Interface mutations in an antibody Fv designed against an archaeal acylphosphatase

Target acylphosphatase: MDEIQSLFKERARIHILVYGKVQGVFFRDYTKKEADKLGLTGWVKNIDDAVEIIAEGDKTKLREFILNCQKGNPLSKVEKTDYKWEEYTGKFDRFFINY

Starting Fv: VH: DVQLQESGPSLVKPSQTLSLTCSVTGDSITSDDWSWIRKFPGNRLEYMGFVSDSGGTNYNPSLKSRISITRDTSKNQYYLDLNSVTTEDTATYYCANDSQYYWGQGTLVTVSA VL: DIVLTQSPATLSVTPGNSVSLSCRASQSIDFFLHWYQQKSHESPRLLIKYADTRESGIPSRFSGSGSGTDFTLSINSVETEDFGMYFCQQVKGLPRTFGGGTKLEIK

Here is the predicted structure of the unmutated complex.
């Protein structure tokens, strides 16, 4: 019974801001690669001095995705990751990079 | 069906380099990040670091001056080198994937004169 | 480093009874906590990831709860194969760190 309930409750949405040396270092490409591996939808873009991400999908995969954002790719240096859970919308069919 | 197996010497003298190999079967090491974890006498576990799917590394700061994690994608293996060991490095060493779902069996390395 | 304090160090239980194991973090780690079981002469086995998500193949008698700094692993109706060591691990901060473990033993 808990497994069935977990399946129906697993979809979520998360809004992430990533700070540090994260622009001009292929971090958005890294983010898309990680989101695609995890079956997540949404987008990533540069804003001001940060990278902004919206991701939707399985809640456990989203939790793993937050850790991947904190790790970053080799050329990046992630200093801070802020995140907030939001209500799932289901409006995305893929994960893409906004420019 | 992913399997990991540690290999290397079971006895290392102080001041030498501890070198271990993790052999991975059932998946390519380029499809995940791969870690080393050790368990000291008395059941204390320590996360040592990882090598990423692209070859980058991240190390526990307490080990950064002594640790190196490398890989050979053609052999599907990754490696631990720990320099300048002391008796305090005596532990069972495990390799594991990033999610720590797959673990090797562990190999006991004793550092003793 | 983020310190995880597990309590009790040893927990004696008669099979069929239920137990709760505690893990307390020195600072908030949100839900970034995993639980492992390690039996004698075996590798650690991932039980619960992200505080409350049971890993595939783990019996439903295991459950996790908590967030922030206080976490609990519950085992309902302990079975003889459940005896061994239990570790928590935080994965929010670098380096990842483990608790000192709780030994679950037969009463």
């Amino acid at each position: 019974m808990d497994e069935i309930q977990s399946l129906f409750k697993e979809r979520a949405r998360i809004h992430i801001l990533v700070y540090g040396k994260v622009q001009g270092v292929f971090f958005r490409d890294y983010t898309k690669k990680e989101a695609d591996k995890l079956g997540l939808t949404g987008w990533v873009k540069n804003i001001d001095d940060a990278v902004e991400i919206i991701a939707e999908g399985d809640k456990t995969k989203l939790r793993e995705f937050i850790l991947n954002c904190q790790k970053g790719n080799p050329l990046s240096k992630v200093e801070k990751t802020d995140y907030k859970w939001e209500e799932y919308t289901g409006k995305f069919d893929r994960f893409f990079i906004n420019y | 069906d992913v399997q990991l197996q540690e290999s290397g010497p079971s006895l290392v003298k102080p001041s030498q380099t501890l070198s271990l190999t993790c052999s991975v079967t059932g998946d390519s090491i380029t499809s995940d990040d791969w870690s080393w974890i050790r368990k000291f006498p008395g059941n204390r576990l320590e996360y040592m670091g990882f090598v990423s799917d692209s070859g980058g590394t991240n190390y526990n700061p307490s080990l950064k001056s002594r640790i190196s994690i490398t890989r050979d994608t053609s052999k599907n293996q990754y490696y631990l080198d720990l320099n300048s060991v002391t008796t305090e490095d005596t532990a069972t060493y495990y390799c594991a994937n990033d999610s720590q779902y797959y673990w090797g069996q562990g190999t006991l390395v004793t550092v003793s004169a | 480093d983020i310190v995880l304090t597990q309590s009790p160090a040893t927990l004696s239980v008669t099979p069929g009874n239920s137990v709760s194991l505690s893990c307390r973090a020195s600072q908030s780690i949100d839900f970034f906590l995993h639980w492992y079981q390690q039996k004698s002469h075996e590798s650690p086995r991932l039980l619960i990831k992200y505080a409350d998500t049971r890993e595939s193949g783990i019996p439903s008698r295991f459950s996790g709860s908590g967030s922030g700094t206080d976490f609990t692993l519950s085992i309902n109706s302990v079975e003889t194969e459940d005896f061994g060591m239990y570790f928590c691990q935080q994965v929010k901060g670098l380096p990842r760190t483990f608790g000192g473990g709780t030994k679950l033993e037969i009463k």

The site is largely helical. VL covers target T60, R63, E64, I66 and L67 and reaches the strand residues Y83 and W85, while VH meets the charged K33, E34, K37 and K71. Binder residues are marked VH or VL and numbered sequentially along each chain; unmarked residues are the target's. All structures and binding outcomes here come from computation, not experiment. Each variant is compared with the parent, the best design up to that point.

VL F31M makes the Fv much less likely to bind, by the model. The parent's phenylalanine, in CDR-L1, lies against R63 and W85, and the variant has no reliable docked structure. Flexible methionine may be a poor substitute for a flat ring between arginine and tryptophan.

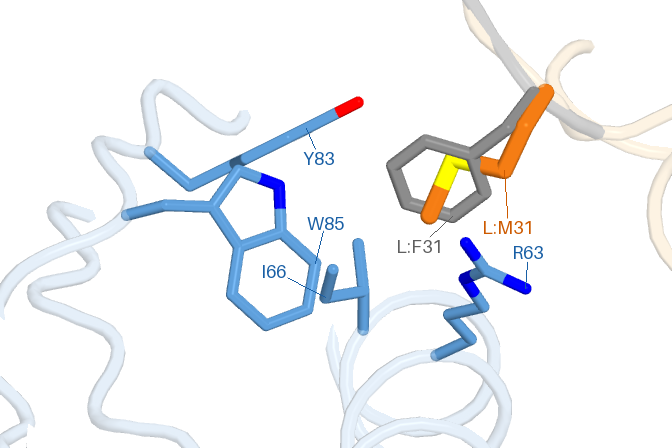
VL F31M near R63, I66, Y83 and W85, with the old side chain gray, the new one orange and target residues blue. Only one of the repeated predictions is pictured each time, with dashes for its possible hydrogen bonds; the description keeps to bonds found in a majority of the models.

With VL F31S, predicted binding is much less likely. The model cannot place this variant with confidence. Serine is small and polar, and presumably leaves R63 and W85 uncovered.

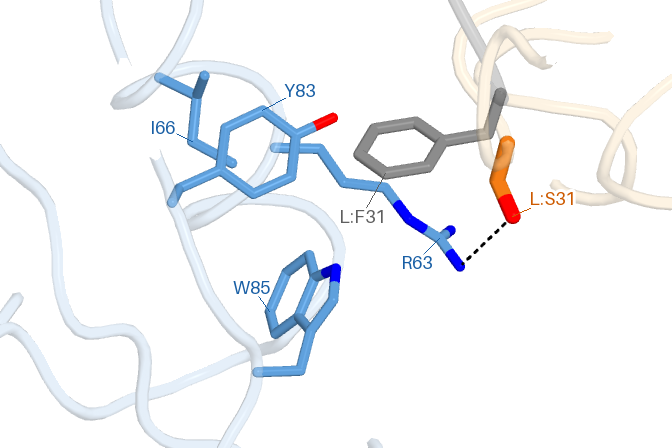
VL F31S beside R63, I66, Y83 and W85.

VH D98T/VL F32Y is much less likely to bind in the model, and its placement is uncertain. Threonine cannot keep the salt bridge from VH D98 to K71, while tyrosine adds a hydroxyl where VL F32 meets I66, L67 and Y83. Either could be responsible.

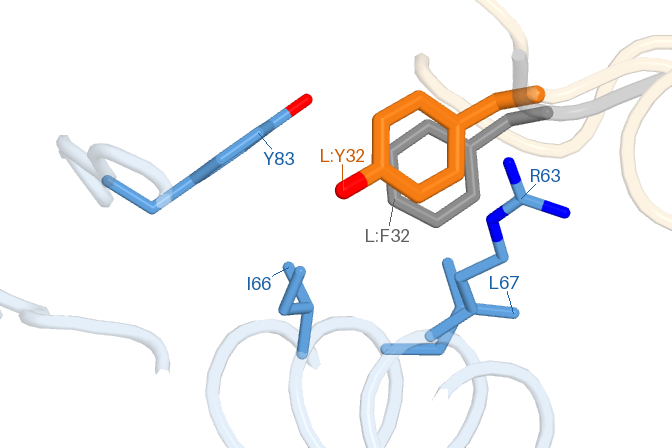
VL F32Y overlaid on the parent's pose, with R63, I66, L67 and Y83.

For VL D30S/T53W, the model finds binding much less likely and settles on no clear complex. The parent's VL D30 hydrogen-bonds to Y83, and VL T53 only grazes T60 and R63. Serine may be too short, or tryptophan too bulky.

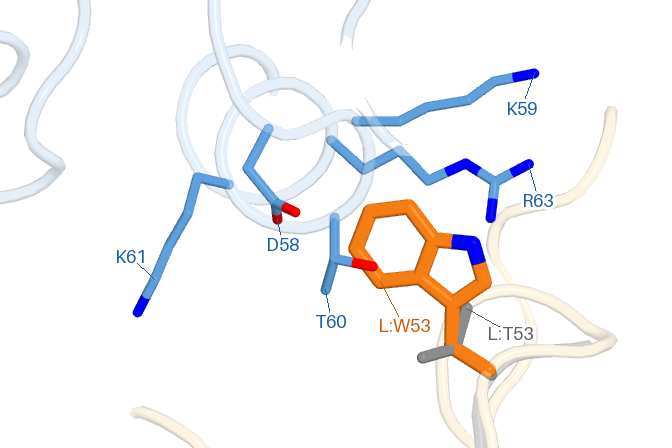
VL T53W overlaid on the parent's pose, with D58, K59, T60, K61 and R63.

VH D98S/VL E55L leaves the Fv much less likely to bind, with no dependable predicted arrangement. VL E55 has no lasting target contact, so suspicion falls on the loss of the VH D98 charge beside K71, though neither mutation is tested alone.

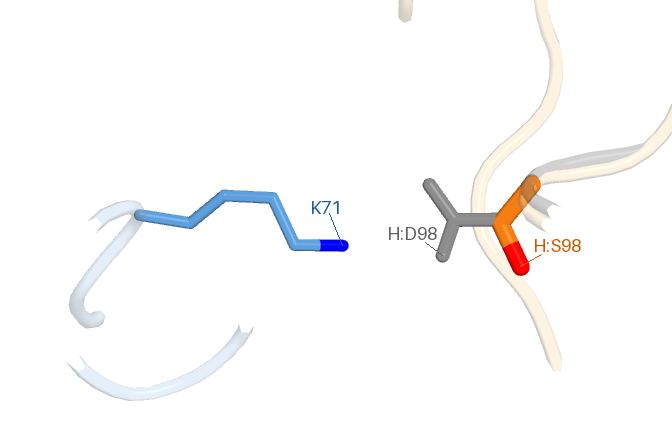
VH D98S overlaid on the parent's pose, with K71.

VH D53Y/VL K92T is more likely to bind, by the model, and becomes the parent. In CDR-H2, tyrosine gives up salt bridges to K33 and K37, removes a negative charge near E34, and rests against Y30. In CDR-L3, threonine hydrogen-bonds to Q70, which lysine only brushed. VH S31 also gains a backbone hydrogen bond with K37, while VL Y50 loses L67. The credit cannot be divided here.

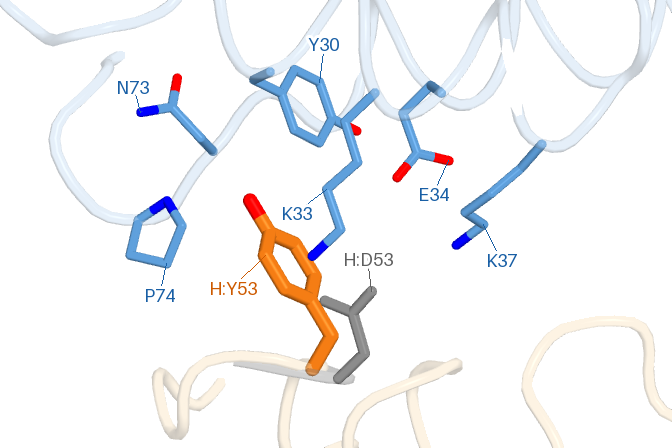
VH D53Y among Y30, K33, E34, K37, N73 and P74.

VH S52R/VL D52N lowers the predicted likelihood of binding. Where serine scarcely reached P74, arginine hydrogen-bonds to Y30 and the G72 backbone, but brings positive charge up against K71. Asparagine gives up the VL D52 salt bridge to R63. These electrostatic costs may outweigh the new bonds.

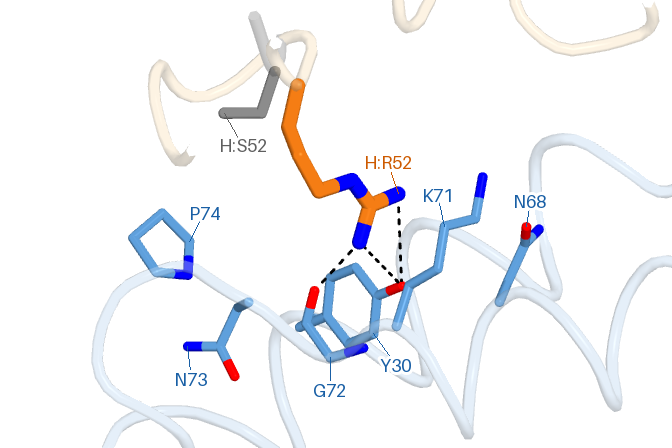
VH S52R with Y30, N68, K71, G72, N73 and P74.

The model rates VH S31D/S52M more likely to bind, and both mutations are carried forward. Methionine makes firm contact with P74, plausibly filling space without adding charge near K71. VH D31 loses the serine's backbone bond with K37 and has no stable contact, while VH Y53 trades Y30 for a hydrogen bond to E34. Methionine is the more obvious contributor, but is not isolated.

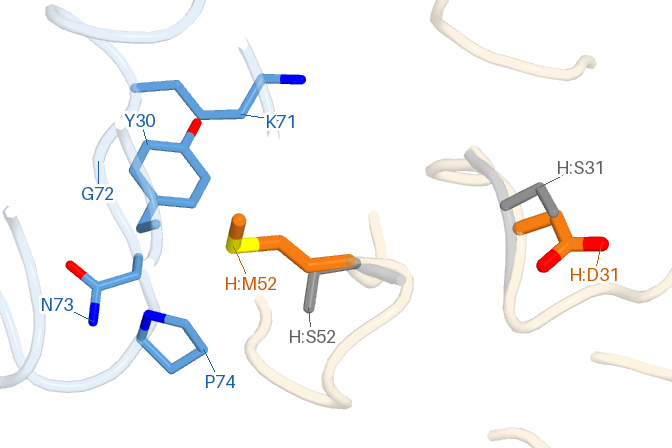
VH S52M and S31D, with Y30, K71, G72, N73 and P74.

VL L94N makes predicted binding more likely and joins the parent. Neither side chain at this CDR-L3 position keeps contact with the target, so the effect appears indirect. Elsewhere, VH M52 now meets Y30, VH Y53 lies against E34, and VL S56 hydrogen-bonds to D2.

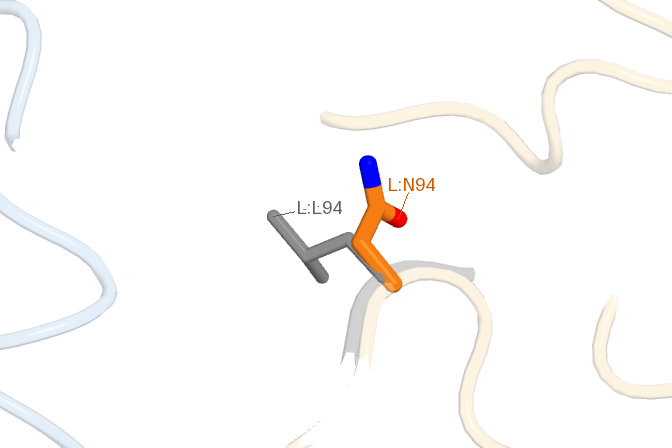
VL L94N, with no target residue near enough to be drawn.

VL S56H/T92V is about as likely to bind as the parent, by the model, and is not kept. Histidine loses the bond to D2. Valine replaces threonine's hydrogen bond to Q70 with one involving the backbone and adds nonpolar contact with L67, so gains and losses may cancel.

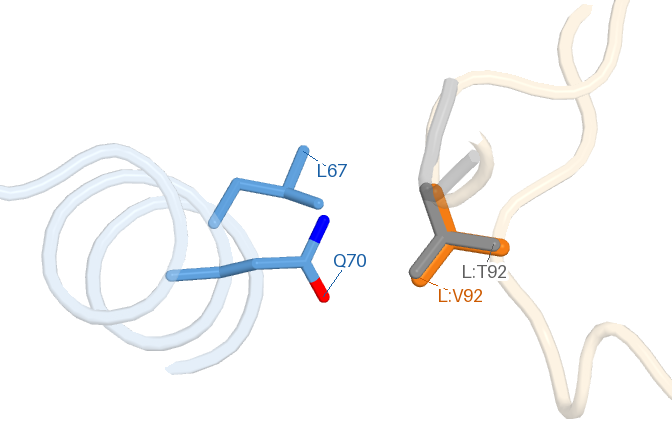
VL T92V beside L67 and Q70.

VH Y53E/VL F31W is predicted to be less likely to bind. Glutamate forms salt bridges with K33 and K37 but sits near the like-charged E34, a partner of the tyrosine. Tryptophan keeps R63 and W85 and extends to I66 and Y83. Despite that wider coverage, contacts from VH M52 to Y30 and VL K49 to T60 disappear, and the cause is unresolved.

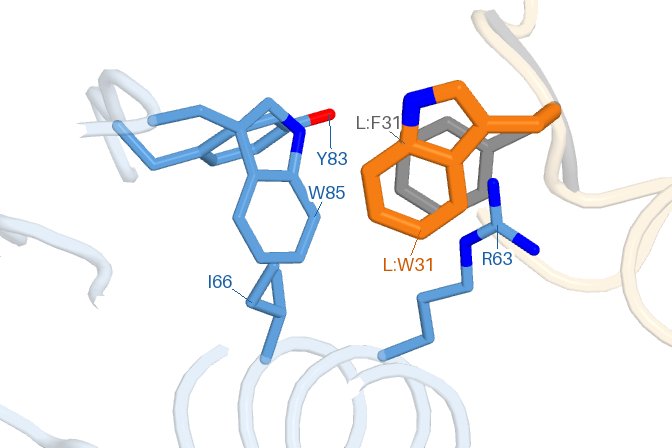
VL F31W with R63, I66, Y83 and W85.

With VH D98E, the model judges binding less likely. The charge in CDR-H3 is unchanged, yet the longer glutamate only skims K71 and the salt bridge is gone. This position appears to need aspartate's geometry as well as its charge.

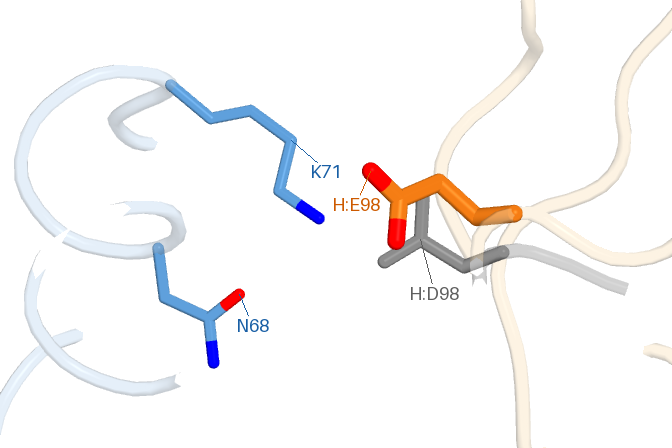
VH D98E near N68 and K71.

The reversion VH Y53D leaves the Fv about equally likely to bind in the model, and the parent keeps tyrosine. Aspartate exchanges the ring's contacts with K33 and E34 for salt bridges to K33 and K37, with some repulsion expected from E34. The two arrangements seem comparable in this background.

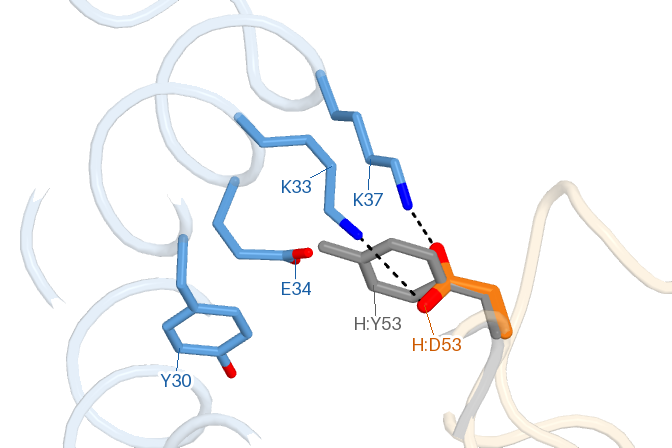
VH Y53D with Y30, K33, E34 and K37.

VH F50H is less likely to bind, by the model. Phenylalanine lies along K71, whereas the smaller, more polar histidine hardly reaches it, and the contacts from VH M52 to Y30 and VL S56 to D2 lapse. The lysine's aliphatic stem probably suits a nonpolar ring.

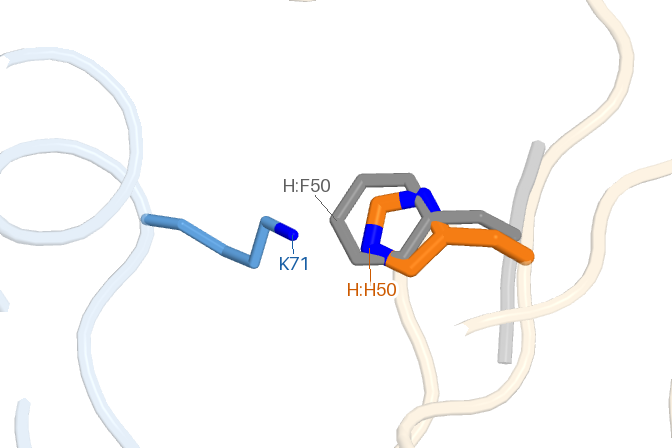
VH F50H beside K71.

Predicted binding is much less likely for VL F32L/V91G, which the model cannot dock convincingly. In the parent, VL F32 covers I66 and L67, and VL V91 also meets L67. Shrinking both probably strips cover from this hydrophobic patch.

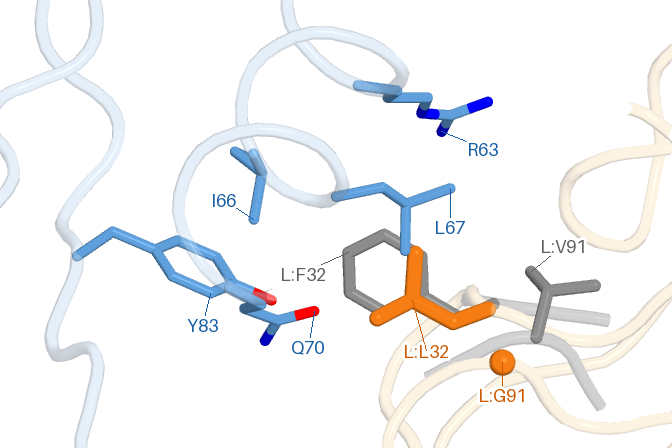
VL F32L and V91G, with R63, I66, L67, Q70 and Y83.

VH Y53D/VL D30E comes out of the model much less likely to bind. VH D53 again pairs with K33 and K37, and VL E30 keeps the hydrogen bond to Y83 while adding side-chain contact with it. Peripheral contacts with Y30, T60 and D2 are lost. Since VH Y53D alone changes little, VL D30E or the combination is implicated, although its local contacts do not explain the drop.

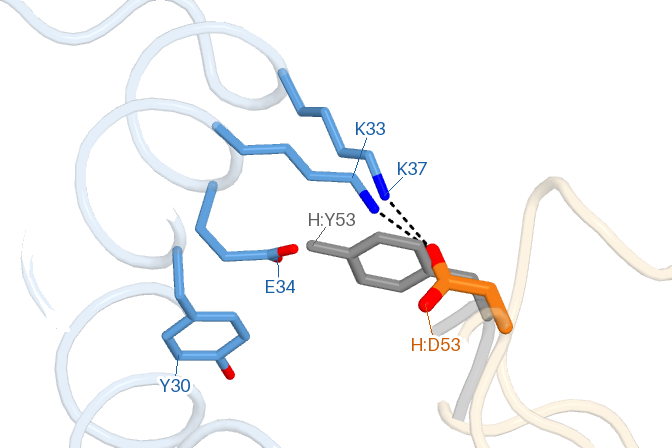
VH Y53D near Y30, K33, E34 and K37.

VH Y53F/VL T53R makes the Fv much less likely to bind, as modelled. Lacking the hydroxyl that bonds to E34, phenylalanine holds no lasting target contact. Arginine meets T60 more closely than threonine did, but VL K49 loses that contact, and the added charge may be unwelcome near R63. Their separate effects are unknown.

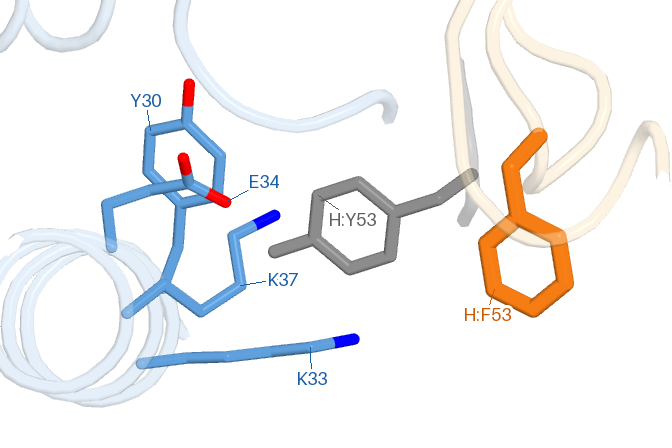
VH Y53F with Y30, K33, E34 and K37.

VH Y53F/VL F32Y is much less likely to bind, by the model, and yields no trustworthy complex. It removes the hydroxyl that reaches E34 and adds one by the nonpolar I66 and L67. Each mutation appears only in poorly performing pairs, so neither can be singled out.

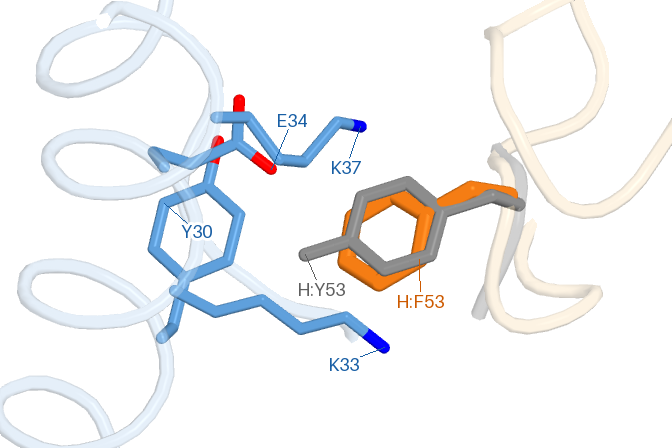
VH Y53F overlaid on the parent's pose, with Y30, K33, E34 and K37.

The best design carries VH S31D/S52M/D53Y and VL K92T/L94N. By the model, it is much more likely to bind than the starting Fv, and its interface is predicted with confidence.

Final Fv: VH: DVQLQESGPSLVKPSQTLSLTCSVTGDSITDDDWSWIRKFPGNRLEYMGFVMYSGGTNYNPSLKSRISITRDTSKNQYYLDLNSVTTEDTATYYCANDSQYYWGQGTLVTVSA VL: DIVLTQSPATLSVTPGNSVSLSCRASQSIDFFLHWYQQKSHESPRLLIKYADTRESGIPSRFSGSGSGTDFTLSINSVETEDFGMYFCQQVTGNPRTFGGGTKLEIK

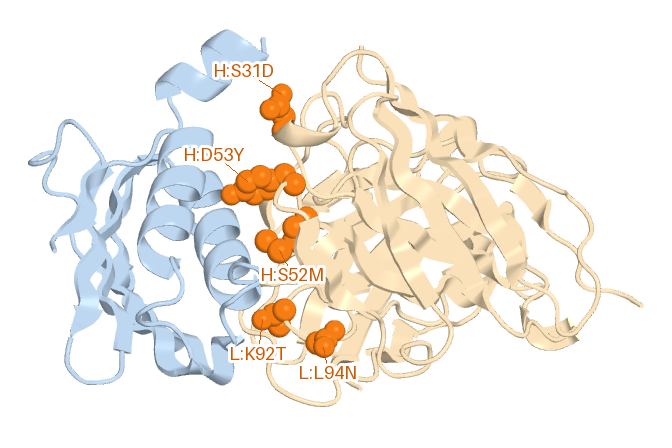
The final complex, with the target pale blue, the binder pale orange and the mutated side chains as orange spheres.

The predictions favor nonpolar cover over the target's R63, I66, L67 and W85. Phenylalanine at VL 31 is the best-supported requirement there; evidence for VL F32 and V91 comes from paired mutations. Around K71, the model prefers aspartate at VH 98 and phenylalanine at VH 50, alongside the untested salt bridge from VH D33. Uncharged methionine at VH 52 suits the neighboring Y30, and VH 53 accepts tyrosine or aspartate against K33 and E34. At the edges, the favored design has aspartates at VL 30 and 52 for Y83 and R63, threonine at VL 92 for Q70, and asparagine at VL 94 without direct contact.

The predictions argue against removing the VL 31 ring, lengthening VH D98 or putting histidine at VH 50. More tentatively, they disfavor neutralizing VH D98, changing VL D30 or F32, using phenylalanine at VH 53, and placing arginine near K71 or R63. Added contacts alone do not make predicted binding more likely.